Changing an antibody Fv against a DUF2442 domain-containing protein

The target was a DUF2442 domain-containing protein from Gammaproteobacteria: MTSLNSTNFNMSIDVKFAQAFELEIWVKTNAGHRIIQLNSRDEHTAACTDDAPYIECGLDAALHDEEWHTLSGNLAAFVSAISGLTLQKVQSIIVRGNGRVDNITLSP

The starting Fv was: VH: QVQLVQSGSELKKPGASVKVSCKASEYIFIDHVMNWVKQAPGQGFEWMGWIFTLRGYITYAQGFTGRFVFSLDTSVSTAYLQISSLKAEDTATYYCANQDSSGEEYWGQGTTVTVSS VL: DVVMTQTPPSLPVNPGEPASISCRSSQSFLNKNTKTIPHWYLQKPGQSPQLLIYKTSNRFSGVPDRFSGSGSGTDFTLKISWVEAEDVGVYFCSQSVLASRTFGGGTKLEIK

Modelled complex:
């Protein structure tokens, strides 16, 4: 778990997992807090659901192949595209699962 | 299984205040979303907003930004809804509903607040 | 805000017959690839609401498999493949988009 309280919205994280895992990203938007849930169990990474306060999207299951992978993206663009909301802060990033993480960054 | 037990029904006069409690049967170790929902007599449901059960972040629905206050006492796994300056239109049954991250949801039994002069 | 229009408002059904309840949202997603995912509830007489279906089609724990949910876009349906006496009550749909949670007006299911 990483508490960030950041206005830098380009996220990058390195992960290495043998089994399904989930990224849980807490953000503040113009309509209150949202929890972005990215999990490697879902097969449809382009398909997302918006059921406030939860925004759930699938990650490629190949990401839990015991190799290092870098997950990156602009969280503001992501939130806007999925929910139509304006991202104001990234509060925390939580990784759930049995594996390793490295190089967690938020950049402009 | 989380069970939610709400405080008993209340009869109030206009201008008074009421504080409804919603106690979870199990200690919640992670954030869930505790919703508050109003059901006026013979009517459907009106969402009042939510509070996250660990972090305490609050969102009020647009019609509930003034006289309504959500709070928590995590030491006793209890959420509260306080309504001040009660009006006749506040007569309703108020429900708490706990939603976890998977979308599963448990409702309290409801607390009826009756406001009459 | 998104309005959830629920039909029919009253549904008398003989025991053993199928029932179908419709819920339509006034607005689809702001993004075509993002799905509205309604939830369905039953409020039995004198009781609090209980979750039946979440995220369009997932049955909540303990809900019989004669209940099913489906739909996409703005049109969603709750089906009961055969109605039993214990199913009497008011059914509601709901959704959460744009930081607001809205509910349908309800369908009162009654035994004929």
């Amino acid at each position: 778990m990483t508490s960030l309280n950041s206005t830098n919205f380009n996220m990058s994280i390195d992960v290495k997992f043998a089994q399904a895992f989930e990224l849980e990203i807490w953000v503040k938007t113009n309509a209150g807090h949202r929890i972005i849930q990215l999990n490697s169990r879902d097969e449809h990474t382009a398909a997302c659901t918006d059921d406030a306060p939860y925004i759930e999207c699938g990650l490629d299951a190949a990401l839990h192949d015991e190799e290092w992978h870098t997950l990156s993206g602009n969280l503001a663009a992501f939130v806007s595209a999925i929910s139509g909301l304006t991202l104001q802060k990234v509060q925390s990033i939580i990784v759930r699962g049995n594996g390793r993480v490295d190089n967690i960054t938020l950049s402009p | 299984q989380v069970q939610l037990v709400q405080s008993g029904s209340e009869l109030k006069k206009p201008g008074a205040s009421v504080k409804v409690s919603c106690k979870a049967s199990e200690y919640i170790f992670i954030d869930h979303v505790m919703n508050w929902v109003k059901q006026a007599p013979g009517q459907g449901f009106e969402w009042m907003g939510w509070i996250f059960t660990l972090r305490g972040y609050i969102t009020y629905a647009q019609g509930f930004t003034g006289r309504f206050v959500f709070s928590l006492d995590t030491s006793v796994s209890t959420a509260y809804l306080q309504i001040s300056s009660l009006k006749a239109e506040d007569t309703a049954t108020y429900y708490c509903a706990n939603q976890d991250s998977s979308g599963e949801e448990y409702w309290g039994q409801g607390t009826t607040v009756t406001v009459s002069s | 805000d998104v309005v959830m229009t629920q039909t029919p408002p009253s549904l008398p059904v003989n025991p053993g017959e199928p029932a179908s309840i419709s819920c339509r949202s006034s607005q689809s997603f702001l993004n075509k690839n993002t799905k509205t995912i309604p939830h369905w509830y039953l409020q039995k007489p004198g009781q609090s609401p209980q979750l039946l279906i979440y995220k369009t089609s997932n049955r909540f724990s303990g809900v019989p498999d004669r209940f099913s949910g489906s739909g996409s876009g703005t049109d969603f349906t709750l089906k009961i493949s055969w109605v039993e006496a214990e199913d009497v009550g008011v059914y509601f749909c709901s959704q959460s988009v744009l930081a607001s949670r809205t509910f349908g007006g309800g369908t009162k299911l009654e035994i004929k």

Nothing was measured in the laboratory; all structures and effects on binding are a model's predictions.

The first step combined H:Trp50Phe and H:Asp100Val (H: and L: mark the antibody's heavy and light chains, each numbered sequentially; unprefixed residues are the target's). H:Trp50 rested on Ala52 and Pro53, while H:Asp100 grazed Tyr54. My read on this pair was a probable loss in affinity. No reliable pose emerged. The smaller ring may have covered Pro53 less well, but either replacement could have been responsible. The starting design remained the parent, the best design so far.

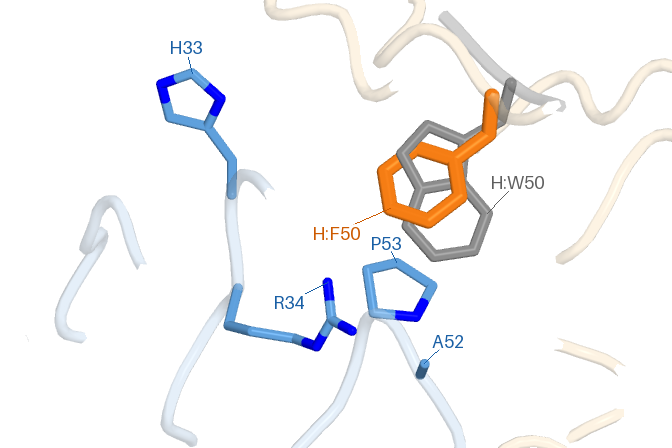
H:Trp50Phe near His33, Arg34, Ala52 and Pro53, with the old side chain gray, the new one orange and target residues blue. Here and below, any dashes link polar atoms that lie close in one sampled model; the description keeps to bonds found in a majority of the models.

Step two made H:Phe52Tyr and H:Tyr57Ser in CDR-H2. H:Phe52 lay against Trp26, His33, Ile35 and Pro53, and H:Tyr57 shared Trp26 and His33. The predicted outcome was a large loss of affinity, and the parent stayed. The model could not place the variant confidently. Burying a hydroxyl in a largely nonpolar patch, or removing the neighboring ring, could each have been costly.

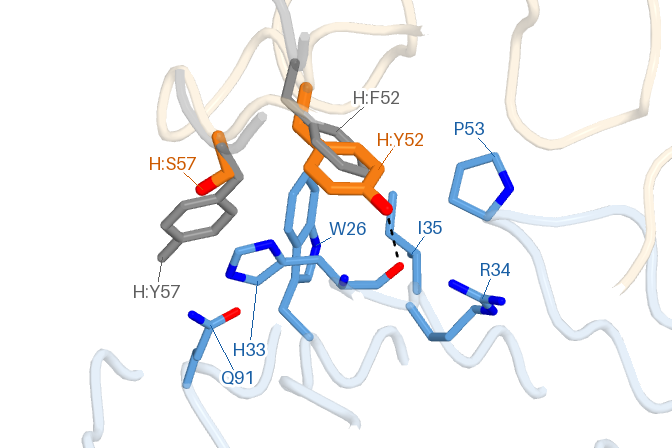
H:Phe52Tyr and H:Tyr57Ser with Trp26, His33, Arg34, Ile35, Pro53 and Gln91.

Step three paired H:Ile30Thr with L:Leu98Gly. H:Ile30 had no lasting target contact, and L:Leu98, in CDR-L3, only brushed Arg34, Ser83 and Leu85. Binding-wise, the variant was predicted to be improved, and it became the parent. H:Thr30 made no steady contact either, but the L:Gly98 backbone hydrogen-bonded to Arg34 and Asp50. H:Trp50 gained Arg34, while H:Phe52 lost His33. Removing the side chain plausibly let the loop approach more closely, although the threonine may also have contributed.

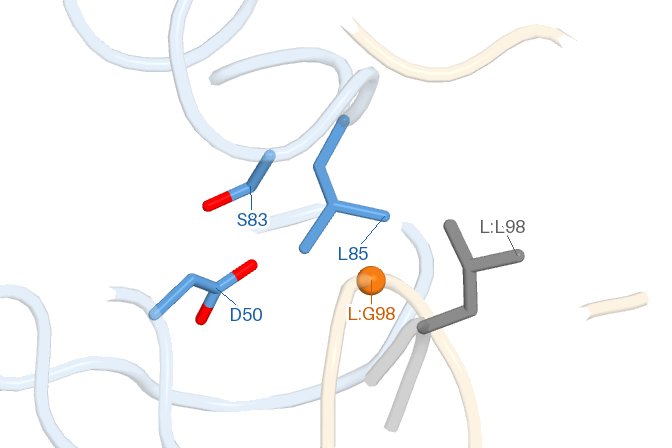
L:Leu98Gly beside Asp50, Ser83 and Leu85.

Step four tried H:Arg55Tyr, at a CDR-H2 residue that leaned on Trp26. I read this as a probable loss in affinity, so it was dropped. The tyrosine kept Trp26, reached Met1 and hydrogen-bonded to Ser92, and other heavy-chain contacts appeared. However, H:Asp31 left Trp26, and backbone hydrogen bonds from L:Lys35 to Cys48 and L:Gly98 to Asp50 disappeared. Local gains may have come at the expense of the light chain's fit.

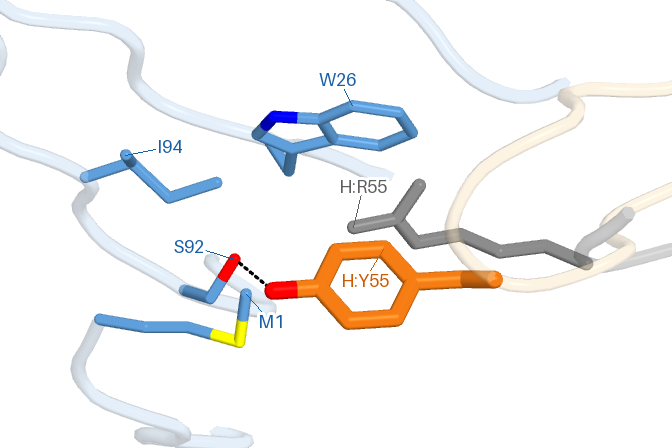
H:Arg55Tyr among Met1, Trp26, Ser92 and Ile94.

Step five introduced L:Leu30Phe and L:Ser96Met. L:Leu30 skimmed Ser83 and Gly84; L:Ser96 sat against Asp51 and Ala52, its backbone hydrogen-bonded to that of Ala52. The prediction was a loss of affinity, leaving the parent in place. The phenylalanine found no steady partner, and the methionine kept only its packing on Ala52. Despite some heavy-chain gains, the bond from L:Gly98 to Asp50 also went. Extra bulk may have held CDR-L3 away from the target.

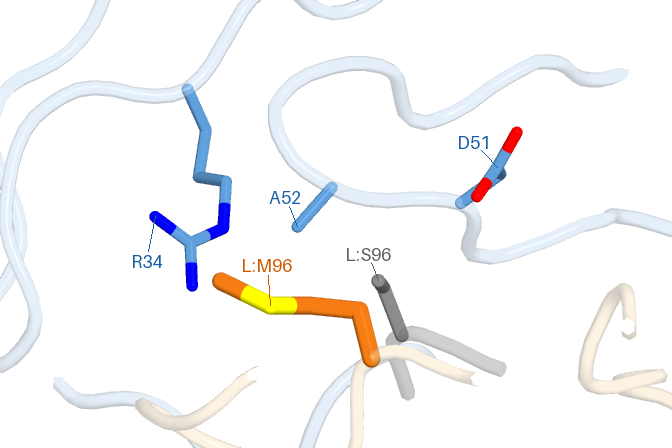
L:Ser96Met next to Arg34, Asp51 and Ala52.

Step six combined H:Phe52Leu and L:Asn33Gln. The phenylalanine covered Trp26, Ile35 and Pro53, whereas L:Asn33 was at the edge of Cys48. Modelled binding was impaired, and neither replacement was kept. Leucine retained only Trp26, and glutamine merely grazed Ala47 and Cys48. The likelier cause was that leucine, though nonpolar, could not span the patch as a flat ring did.

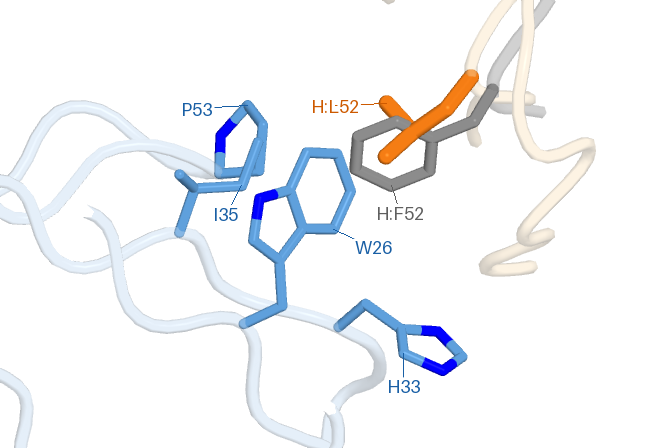
H:Phe52Leu facing Trp26, His33, Ile35 and Pro53.

Step seven made H:His32Asn and L:Thr34Val, one in each CDR1. The histidine had no steady contact; the threonine touched Ile82 and hydrogen-bonded to its backbone. My read was a probable gain in affinity, and this became the parent. Valine kept the packing without the bond, suggesting that a nonpolar group suited Ile82. H:Asn32 only brushed Tyr54, but neighboring H:Asp31 gained a backbone hydrogen bond to Tyr54 and a salt bridge with Arg96, while coming close to the like-charged Glu24. Either replacement could have driven the gain.

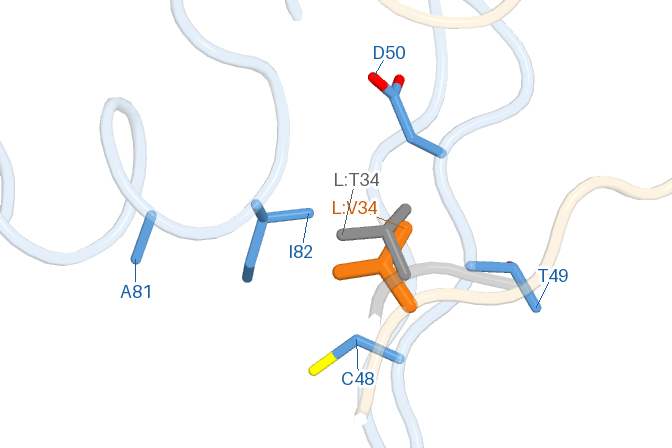
L:Thr34Val with Cys48, Thr49, Asp50, Ala81 and Ile82.

Step eight paired H:Arg55Val with L:Gly98Leu. The arginine lay on Trp26 and now hydrogen-bonded to Ser92, and the glycine backbone bonded to Arg34 and Asp50. The predicted outcome was a large loss of affinity, and the pair was discarded. No dependable pose was found. Valine could not supply arginine's side-chain hydrogen bond, and restoring leucine may have undone the close approach of CDR-L3.

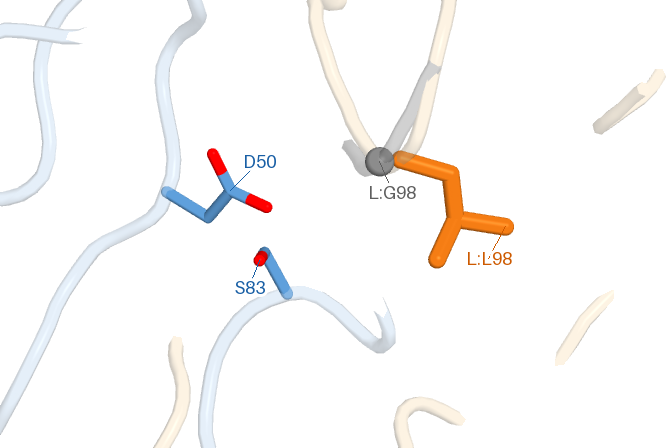
L:Gly98Leu near Asp50 and Ser83.

Step nine tested L:Ile37Thr, at a CDR-L1 residue resting on Thr49 and Asp51. Binding-wise, the variant was predicted to be essentially unchanged, so the parent was retained. Threonine made only glancing contact with those residues. L:Lys35 gained a backbone hydrogen bond with Asp50, while L:Val97 lost its packing there. These shifts may have offset each other, or the isoleucine may have contributed little.

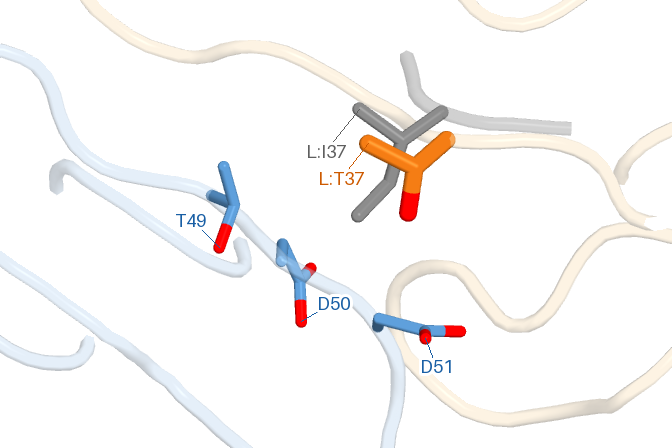
L:Ile37Thr alongside Thr49, Asp50 and Asp51.

Step ten introduced H:Phe52Asp and H:Thr59Asn. The phenylalanine contacted Trp26, His33, Ile35 and Pro53, and the threonine lightly touched Ala31, Gly32 and His33. I read the pair as a probable large loss in affinity, and it was not kept. The model settled on no convincing pose. A carboxylate is costly to strip of water and bury against nonpolar groups, though the change at H:59 may also have mattered.

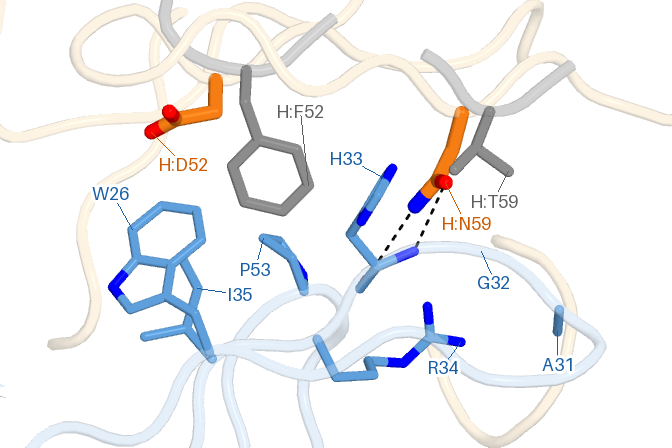
H:Phe52Asp and H:Thr59Asn with Trp26, Ala31, Gly32, His33, Arg34, Ile35 and Pro53.

Step eleven combined H:Trp50Phe with L:Leu30Asp. The tryptophan spanned Arg34, Ala52 and Pro53, and the leucine rested on Ser83. The prediction was a loss of affinity, so the parent stood. Phenylalanine reached only Pro53, and aspartate made no lasting contact. H:Gln99 gained a hydrogen bond to Asp51, but H:Asp31 moved away from both Arg96 and Glu24, and H:Phe52 lost His33. Together with step one, this suggested that the larger ring mattered, although it was never replaced alone.

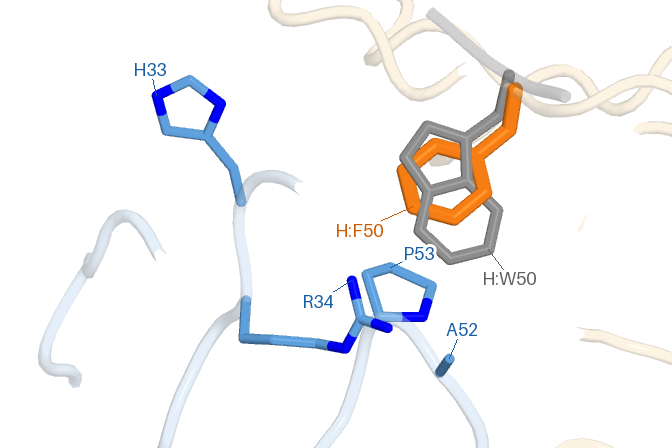
H:Trp50Phe against His33, Arg34, Ala52 and Pro53.

Step twelve made H:Asp31Asn and H:Ser101Asn. The aspartate touched Ile35, bonded through its backbone to Tyr54 and paired with Arg96, but sat near Glu24. The serine, in CDR-H3, touched Tyr54. Modelled binding was improved, and both were carried forward. H:Asn31 gave up the salt bridge, kept Ile35 and Tyr54, and hydrogen-bonded to Glu24. H:Asn101 added packing on Gln37, while L:Val97 lost Asp50. Turning repulsion into a hydrogen bond and extending the reach of CDR-H3 could both have helped.

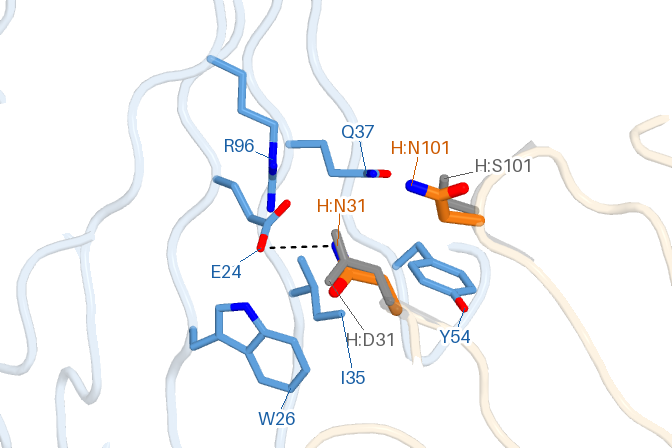
H:Asp31Asn and H:Ser101Asn among Glu24, Trp26, Ile35, Gln37, Tyr54 and Arg96.

Step thirteen paired H:Asn31Leu with L:Gly98Glu. The asparagine engaged Glu24, Ile35 and Tyr54, and the glycine backbone held Arg34 and Asp50. My read was a probable large loss in affinity, and the parent stayed. No trustworthy pose resulted. Leucine had no polar group to offer Glu24, and glutamate would have brought bulk and negative charge close to Asp50; either might have been enough.

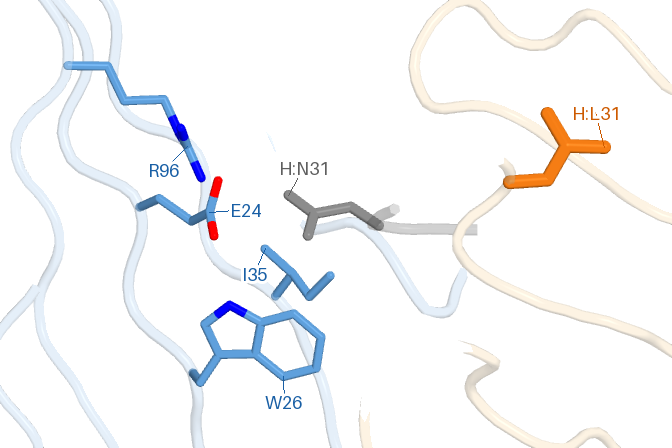
H:Asn31Leu, laid onto the parent's pose, with Glu24, Trp26, Ile35 and Arg96.

Step fourteen tried H:Thr59Gly alone, at a residue that just skimmed Ala31, Gly32 and His33. The predicted outcome was a large loss of affinity, and the threonine was retained. The variant could not be placed with confidence. Such light contacts do not explain the result. Threonine favors extended backbone and glycine is flexible, so the replacement may have loosened the strand supporting CDR-H2.

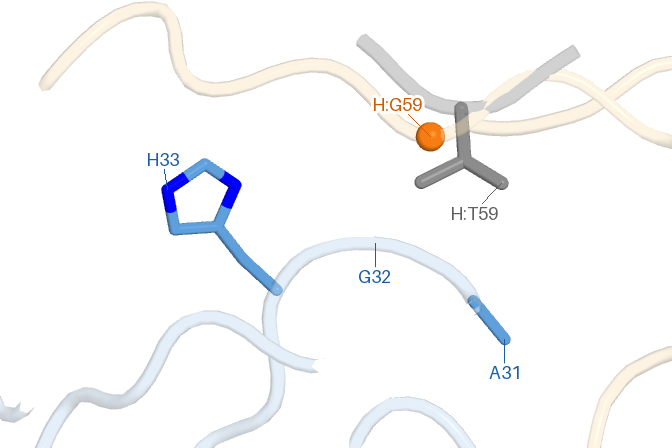
H:Thr59Gly beside Ala31, Gly32 and His33.

Step fifteen tested L:Ser96Gly, where the serine lay against Asp51 and Ala52. Binding-wise, the variant was predicted to be improved, and it became the parent. The glycine backbone hydrogen-bonded to Asp51 and to the backbone of Ala52. L:Ala99 gained a backbone bond to Arg34, L:Lys35 reached Ala47, and H:Asn101 bonded to Gln37. This single replacement earned the credit, probably by letting CDR-L3 settle closer, consistent with the methionine result in step five.

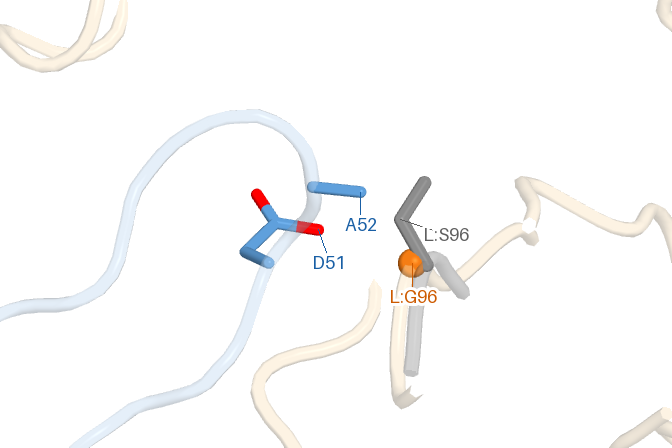
L:Ser96Gly next to Asp51 and Ala52.

Step sixteen combined H:Arg55Tyr and H:Asn101Ser. The arginine engaged Trp26 and Ser92; the asparagine hydrogen-bonded to Gln37 and Glu56 and rested on Gln37 and Tyr54. I read this as a probable loss in affinity, and the parent was kept. Tyrosine touched Met1 and Trp26 without bonding to Ser92, and serine retained only Tyr54. New contacts appeared at H:Leu54 and L:Lys35, but L:Ala99 lost Arg34. The missing hydrogen bonds offered a likely reason, although the tyrosine had already fared worse alone.

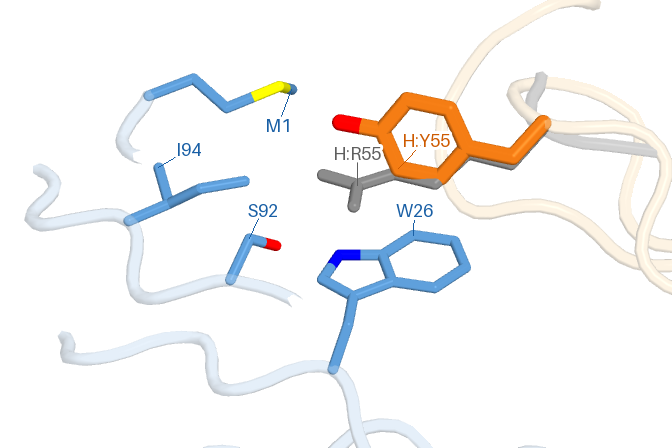
H:Arg55Tyr near Met1, Trp26, Ser92 and Ile94.

The best design was therefore that of step fifteen, carrying H:Ile30Thr, H:Asp31Asn, H:His32Asn, H:Ser101Asn, L:Thr34Val, L:Ser96Gly and L:Leu98Gly. It had a confidently modelled interface and was predicted to bind far better than the start: VH: QVQLVQSGSELKKPGASVKVSCKASEYIFTNNVMNWVKQAPGQGFEWMGWIFTLRGYITYAQGFTGRFVFSLDTSVSTAYLQISSLKAEDTATYYCANQDNSGEEYWGQGTTVTVSS VL: DVVMTQTPPSLPVNPGEPASISCRSSQSFLNKNVKTIPHWYLQKPGQSPQLLIYKTSNRFSGVPDRFSGSGSGTDFTLKISWVEAEDVGVYFCSQGVGASRTFGGGTKLEIK

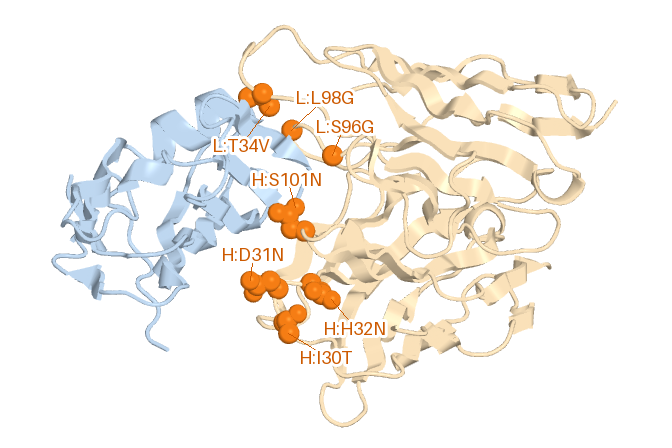
The whole final complex, with the target pale blue, the binder pale orange and side chains that differ from the start as orange spheres.

Against this target, the predictions favored aromatic cover over Trp26, His33, Ile35 and Pro53, supplied by H:Trp50, H:Phe52 and H:Tyr57, with arginine at H:55 and threonine at H:59. They favored glycine at L:96 and L:98, where the backbone bonded to Arg34, Asp50, Asp51 and Ala52. Neutral amides suited H:31, facing Glu24, and H:101, facing Gln37 and Glu56. Valine at L:34 sat well on Ile82, and L:37 tolerated threonine. L:His39 and L:Arg101 at Asp51, L:Lys55 at Glu56 and H:Gln99 at Tyr54 also supported the interface but were never varied.

The predictions argued against shrinking the aromatic side chains, putting polar groups at H:52, adding bulk at L:96 or L:98, placing negative charge beside Glu24 or Asp50, and using tyrosine at H:55 or glycine at H:59. Only the last two warnings and the preference for L:Gly96 rested on single replacements; the others were inferred from pairs.